# Reading a minibinder interface, swap by swap

The target is a bacterial secretion system C-terminal sorting domain-containing protein, and the binder is a 92-residue minibinder.

Target sequence: MITPNEFAISQNYPNPFNPTTVISFSLPVAGLVNLEVFNINGRNVGSAQDRPLRDGWMEAGQHNITFDGSDLPSGIYFARMTAEDYTQTQKLVLLK

Starting binder sequence: DDDNEYSITFTRDDDGNITAVGKDKDGNDIDIDDLELARRKAVAEGFFESFSEDTAEYDGEEFSDDDNPVALLKLTYDKKSKTVTWRLRKLN

The target's site lies across several strands, which present hydrophobic Phe38, Ile76 and Phe78 along with polar Arg80, Thr89, Gln90 and Lys91. An adjoining loop supplies Ile40, Asn41, Gly42 and Arg43. The binder meets this surface with its first helix, a nearby loop and some strand residues.

Every complex here is a computed model, and every binding outcome is a prediction rather than a measurement. Each mutant is compared with the parent sequence, meaning the best design so far. Residues are the binder's unless marked as the target's.

## Val43Phe and Glu49Thr

Once Val43Phe and Glu49Thr are introduced, the predicted interaction weakens sharply. Both sit in the helix. Val43 rests against target Phe38 and Ile40, whereas the larger phenylalanine leaves Ile40 and meets target Phe38, Gly42 and Phe78. Glu49 hydrogen-bonds to target Thr89, including its backbone, but the shorter threonine only grazes target Thr87. Glu45 also loses its salt bridge to target Arg80. Either swap could be responsible.

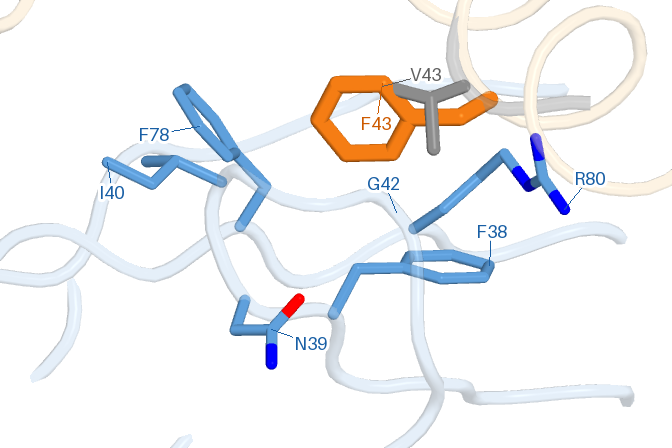
Val43Phe near target Phe38, Ile40 and Phe78, with the old binder laid onto the new pose, the old side chain gray, the new one orange and target residues blue. Only one of the repeated predictions is pictured each time, with dashes for its possible hydrogen bonds; only those that persist from model to model count as bonds in the text.

## Val43Leu and Leu75Asp

The Val43Leu, Leu75Asp mutant's predicted affinity sinks far below the parent's. Val43 and strand residue Leu75 both touch target Ile40 in the parent, while the mutant cannot be placed reliably. Leucine may fit poorly where valine sat, or aspartate may put an unwelcome charge beside a hydrophobic side chain.

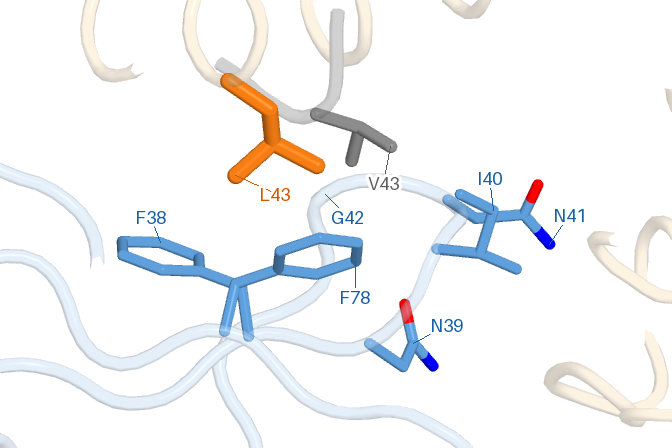
Val43Leu beside target Phe38, Ile40 and Phe78.

## Glu53Asp and Glu62Val

Once Glu53Asp and Glu62Val are in the sequence, affinity is expected to be lower. Loop residue Glu53 forms a salt bridge with target Lys91, which the shorter aspartate does not keep. Strand residue Glu62 has no lasting target contact, and valine there merely brushes target Asn41. Phe51 also slips off target Phe78. This pair alone cannot show which swap costs more.

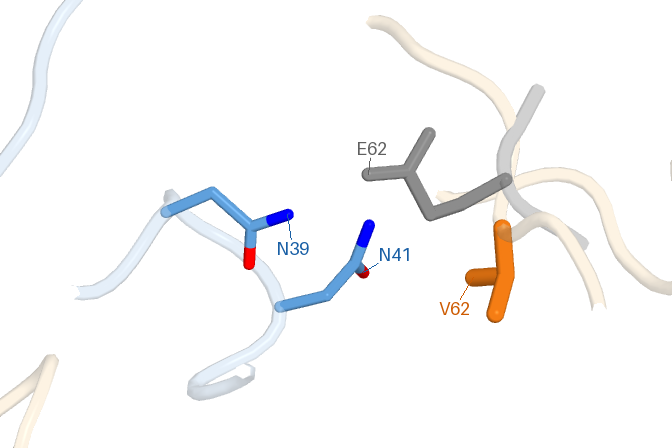
Glu62Val near target Asn39 and Asn41.

## Val43Thr and Phe47Tyr

For Val43Thr with Phe47Tyr, predicted binding is much lower, and the binder's placement becomes uncertain. In the parent, these helix residues cover a hydrophobic patch, with Val43 on target Phe38 and Ile40 and Phe47 on target Ile76 and Phe78. Each swap introduces a hydroxyl, and burying one without a hydrogen-bond partner is a plausible cost.

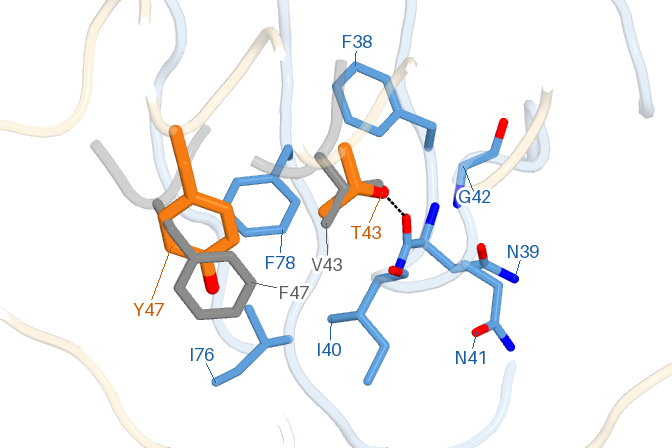
Val43Thr and Phe47Tyr facing target Phe38, Ile40, Ile76 and Phe78.

## Phe47Leu

With Phe47Leu alone, the modelled interaction weakens greatly. No dependable arrangement replaces the one in which Phe47 lies against target Ile76 and Phe78. Leucine is also hydrophobic, so the size and flat face of the phenyl ring probably matter.

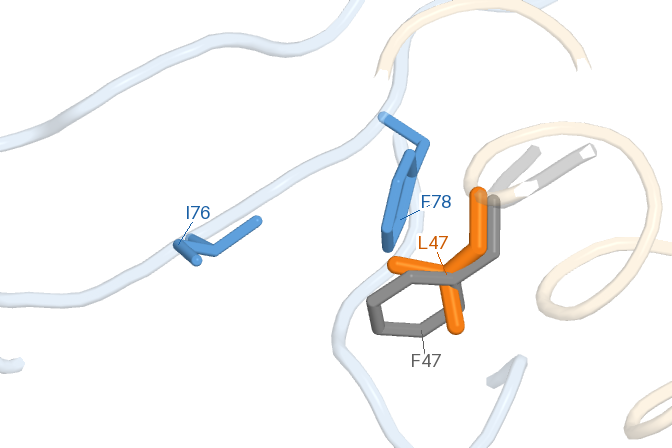
Phe47Leu beside target Ile76 and Phe78.

## Ser50Val and Trp86Tyr

The Ser50Val, Trp86Tyr mutant's computed affinity rises above the parent's. In the helix, Ser50 touches target Gln90 and Lys91, while valine contacts target Phe78, Thr89 and Lys91. On a strand, Trp86 only skims target Ile40 and Asn41, but tyrosine hydrogen-bonds to the Ile40 backbone. The Ala42 backbone also gains a hydrogen bond to target Arg80.

Both the fuller packing and the new polar anchor could help. The two swaps are carried forward together in the new parent sequence.

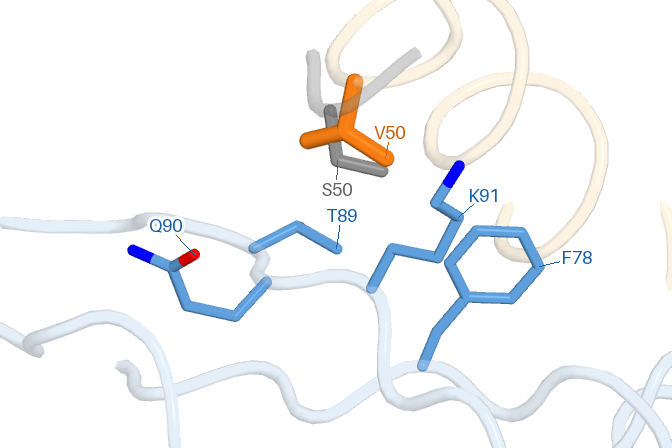
Ser50Val among target Phe78, Thr89, Gln90 and Lys91.

## Arg39Gly and Tyr86Phe

Once Arg39Gly and Tyr86Phe are in place, expected affinity is far lower. Helix residue Arg39 lies along target Gly42 and Arg43, despite the like charge, whereas glycine keeps only a faint contact with Gly42. Phenylalanine lacks the hydroxyl of Tyr86, and the bond to the target Ile40 backbone disappears. Both holds on this target loop loosen at once, and glycine may also destabilize the helix.

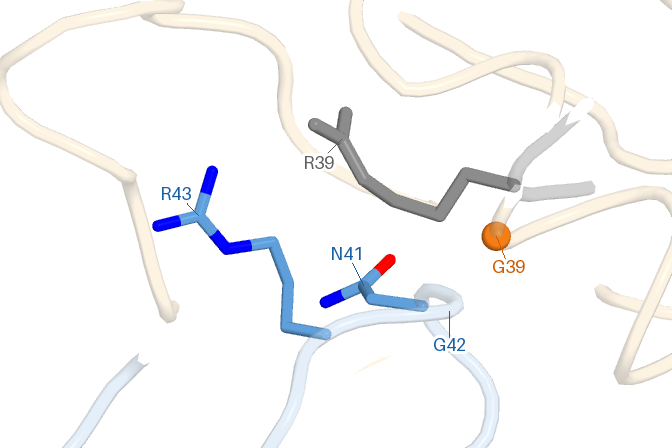
Arg39Gly beside target Asn41, Gly42 and Arg43.

## Glu49His and Val50Ile

For Glu49His with Val50Ile, modelled binding drops steeply. In this parent, Glu49 forms a salt bridge with target Arg80 and a hydrogen bond with target Thr89, but histidine finds no stable partner. Isoleucine keeps the contacts of Val50 and adds target Gln90. The lost acid is a likely cause, though the extra bulk at position 50 could also hurt.

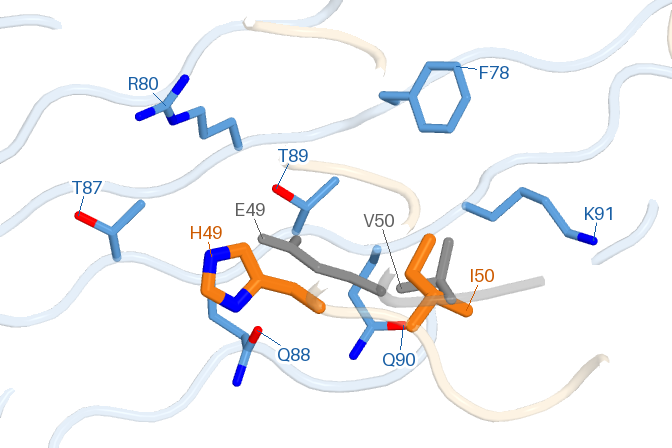
Val50Ile and Glu49His near target Phe78, Arg80, Thr89 and Lys91.

## Arg39His and Phe51Tyr

Introducing Arg39His and Phe51Tyr greatly weakens the predicted interaction, leaving no trustworthy model of how the mutant docks. In the parent, Arg39 lies along target Gly42 and Arg43, and loop residue Phe51 nestles against target Ile76, Phe78 and Lys91. Histidine may lack arginine's reach, and tyrosine's hydroxyl may suit the largely nonpolar pocket poorly.

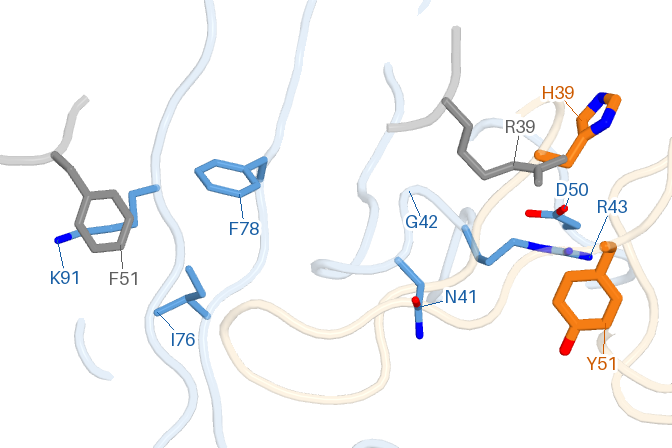
Arg39His and Phe51Tyr, laid onto the parent's pose, near target Gly42, Arg43, Ile76, Phe78 and Lys91.

## Ala42Pro

The Ala42Pro mutant's predicted affinity falls well below the parent's, and its position on the target is unresolved. Ala42 touches target Phe38 and hydrogen-bonds through its backbone to target Arg80. Proline lacks the amide hydrogen that a helix needs, so it probably distorts the segment carrying much of the interface.

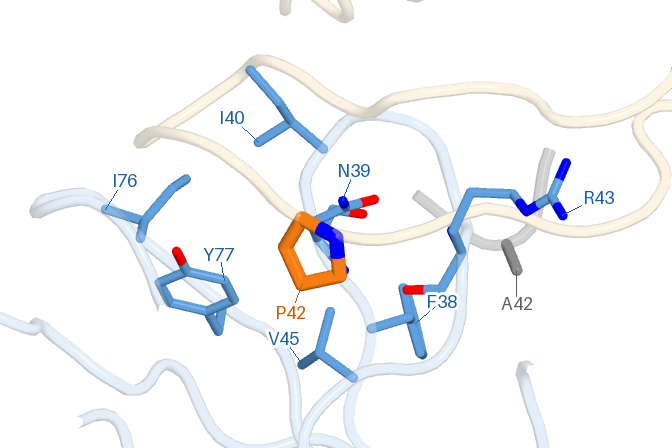
Ala42Pro, laid onto the parent's pose, near target Phe38, Asn39 and Ile40.

## Val50Thr

Once Val50Thr is in the sequence, affinity is predicted to be higher. Threonine keeps valine's contacts with target Thr89 and Lys91, and exchanges target Phe78 for Gln90. It has nearly valine's shape but carries a hydroxyl, which may suit these polar neighbours, although no new hydrogen bond appears. The gain comes despite losing the bond between the Ala42 backbone and target Arg80. The parent sequence now carries Thr50 and Tyr86.

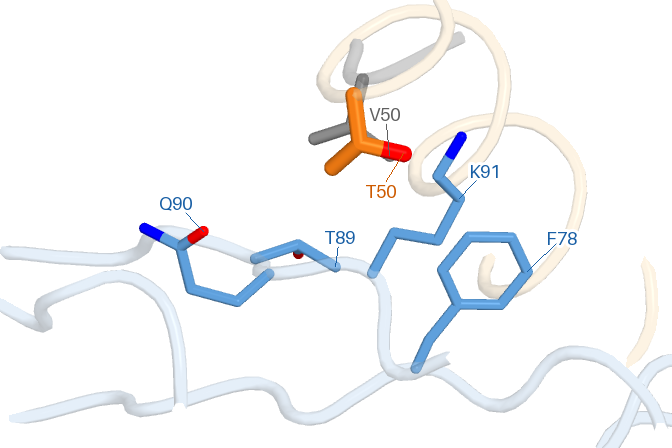
Val50Thr among target Phe78, Thr89, Gln90 and Lys91.

## Arg40Tyr and Phe47Val

For Arg40Tyr with Phe47Val, computed binding is much lower. In the helix, tyrosine settles against target Asn41, which Arg40 only grazes. Valine, however, reaches target Phe78 but not Ile76, whereas Phe47 spans both. Arg39 also loses the salt bridge it makes with target Asp50 in this parent. Given the Phe47Leu result, the missing ring is the likelier cause.

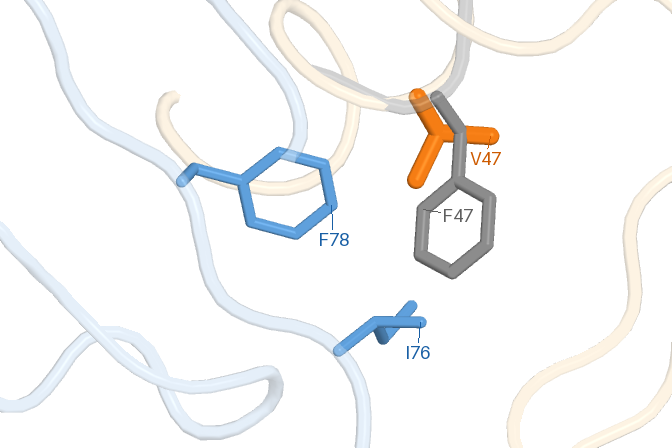
Phe47Val beside target Ile76 and Phe78.

## Arg39Lys and Thr50Ser

Once Arg39Lys and Thr50Ser are introduced, the modelled interaction weakens substantially. Lysine keeps the positive charge and the contact with target Gly42, yet loses target Arg43 and the salt bridge to target Asp50. Serine, a methyl group smaller than threonine, retains target Gln90 and Lys91 but lets go of Thr89. Both swaps look conservative, but each gives up contact, and their costs cannot be separated.

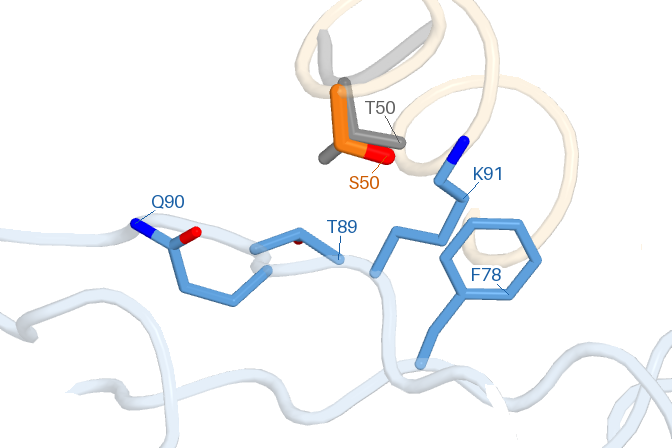
Thr50Ser near target Thr89, Gln90 and Lys91.

## Glu53Asp

The Glu53Asp mutant's predicted affinity stays about level with the parent's, and the swap is not kept. The salt bridge to target Lys91 is lost again, so it seems to contribute little, perhaps because water competes for both charges. This points to Glu62Val, or the combination, as the cause of the earlier decline, although the parent was different then.

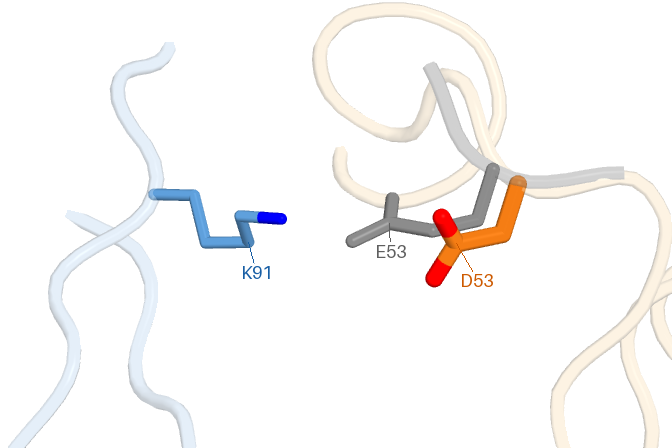
Glu53Asp beside target Lys91.

## Gly46Val and Phe51Tyr

With Gly46Val and Phe51Tyr in the sequence, expected affinity is far lower. Helix residue Gly46 sits lightly over target Phe78 and Thr89, while valine presses against both and against target Phe38. Tyrosine at position 51 keeps target Lys91 but loses Ile76 and Phe78. Glu49 and Thr50 both part from target Thr89. Valine may wedge the helix away, but Phe51Tyr is also suspect, having appeared in an earlier steep decline.

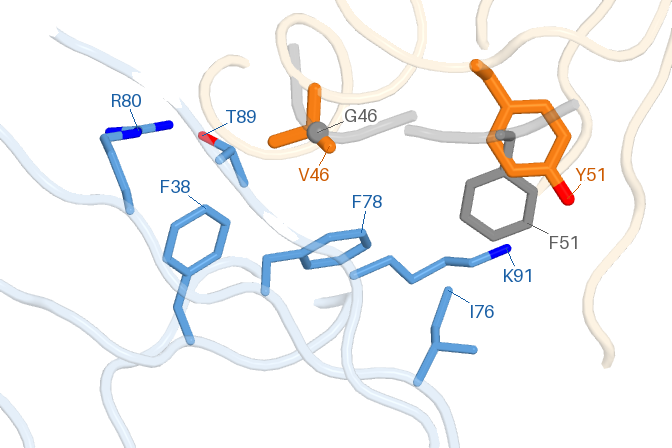
Gly46Val and Phe51Tyr near target Phe38, Ile76, Phe78, Thr89 and Lys91.

## Arg40Tyr and Phe51Val

For Arg40Tyr with Phe51Val, predicted binding is lower. Tyrosine again leans on target Asn41, and Arg39, Glu61 and Glu62 gain hydrogen bonds to that residue. Valine, much smaller than Phe51, loses target Phe78 and hardly reaches Ile76 and Lys91. Tyr58 and Leu72 also leave target Ile40. The added polar contacts apparently do not make up for the lost hydrophobic packing, though neither swap is isolated.

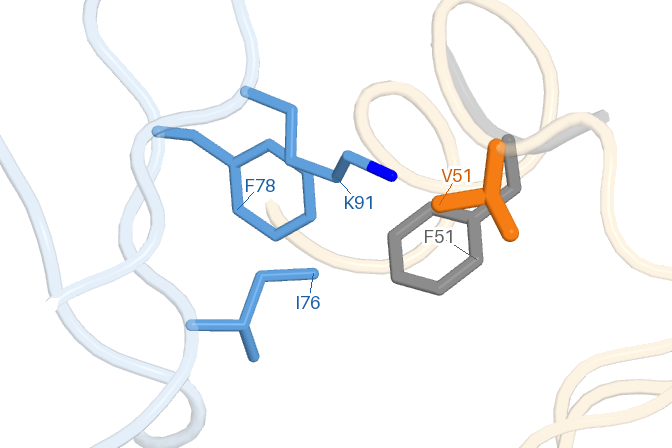
Phe51Val near target Ile76, Phe78 and Lys91.

## Thr50Leu

Once Thr50Leu is introduced, the computed interaction weakens markedly. Leucine keeps all of threonine's neighbours and adds target Phe78. However, Glu45 loses its salt bridge to target Arg80, Glu49 its hydrogen bond to target Thr89, and Tyr58 its contact with target Ile40. The longer side chain probably shifts the binder, so a local gain in contact disrupts the wider fit.

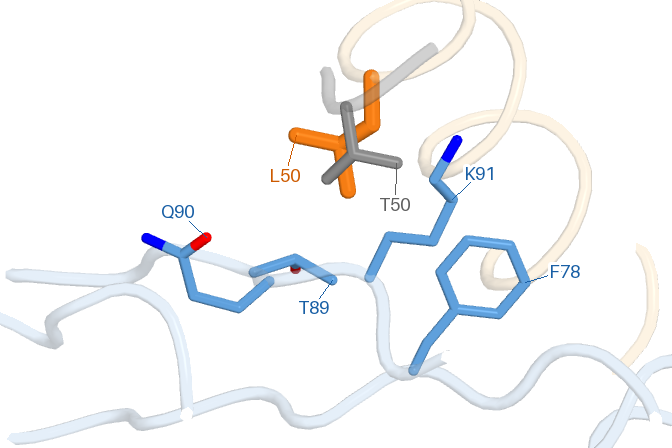
Thr50Leu among target Phe78, Thr89, Gln90 and Lys91.

## Phe63Trp

The Phe63Trp mutant's predicted affinity is roughly the same as the parent's, so the parent sequence stays. Strand residue Phe63 rests against target Asn41, and the larger tryptophan also reaches target Arg43. The position has room for a bigger ring, but the extra contact brings no evident benefit.

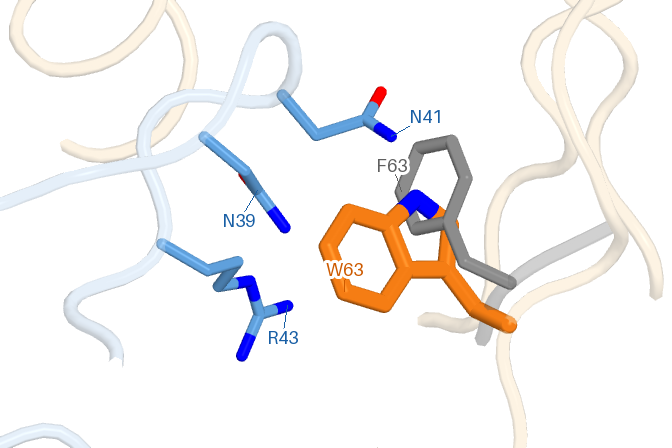
Phe63Trp near target Asn39, Asn41 and Arg43.

## The best design

The best design differs from the start by Ser50Thr and Trp86Tyr. It is predicted to bind far better, and its interface is modelled with confidence.

Final binder sequence: DDDNEYSITFTRDDDGNITAVGKDKDGNDIDIDDLELARRKAVAEGFFETFSEDTAEYDGEEFSDDDNPVALLKLTYDKKSKTVTYRLRKLN

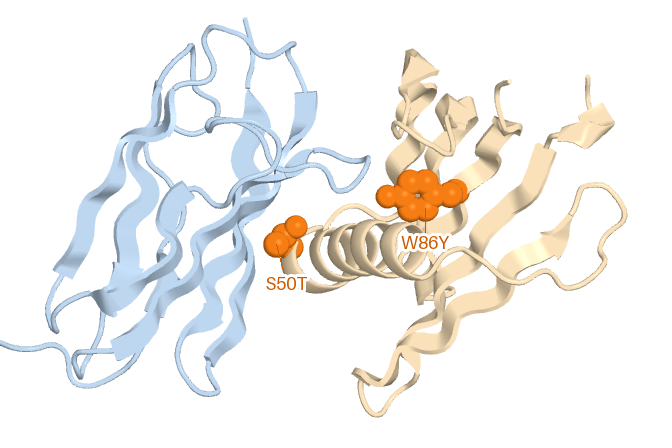
The whole final complex, with the target pale blue, the binder pale orange and the side chains that differ from the start as orange spheres.

## What this target wants from a binder

The predictions favor close-fitting hydrophobic cover for target Phe38, Ile40, Ile76 and Phe78. It comes from small residues at Ala42 and Val43 and phenyl rings at Phe47 and Phe51, supported by Tyr58 and Leu72. The evidence for a ring is firmest at position 47, since positions 43 and 51 change only alongside other swaps.

Around that patch, the models favor polar side chains with the right reach. Position 50 does best with small, branched threonine against target Thr89, Gln90 and Lys91. Glu49 bonds to target Thr89, Glu45 pairs with target Arg80, Arg39 reaches target Asp50, and Tyr86 bonds to the target Ile40 backbone. These are worth preserving, although none is tested by a single swap. Positions 53 and 63 look more forgiving.

The predictions argue against proline at position 42, smaller side chains at 47 and leucine at 50. More tentatively, they discourage bulk at 43 and 46 and hydroxyls or charges on the hydrophobic patch. Against this target, an added contact seems worthwhile only when the rest of the interface stays seated.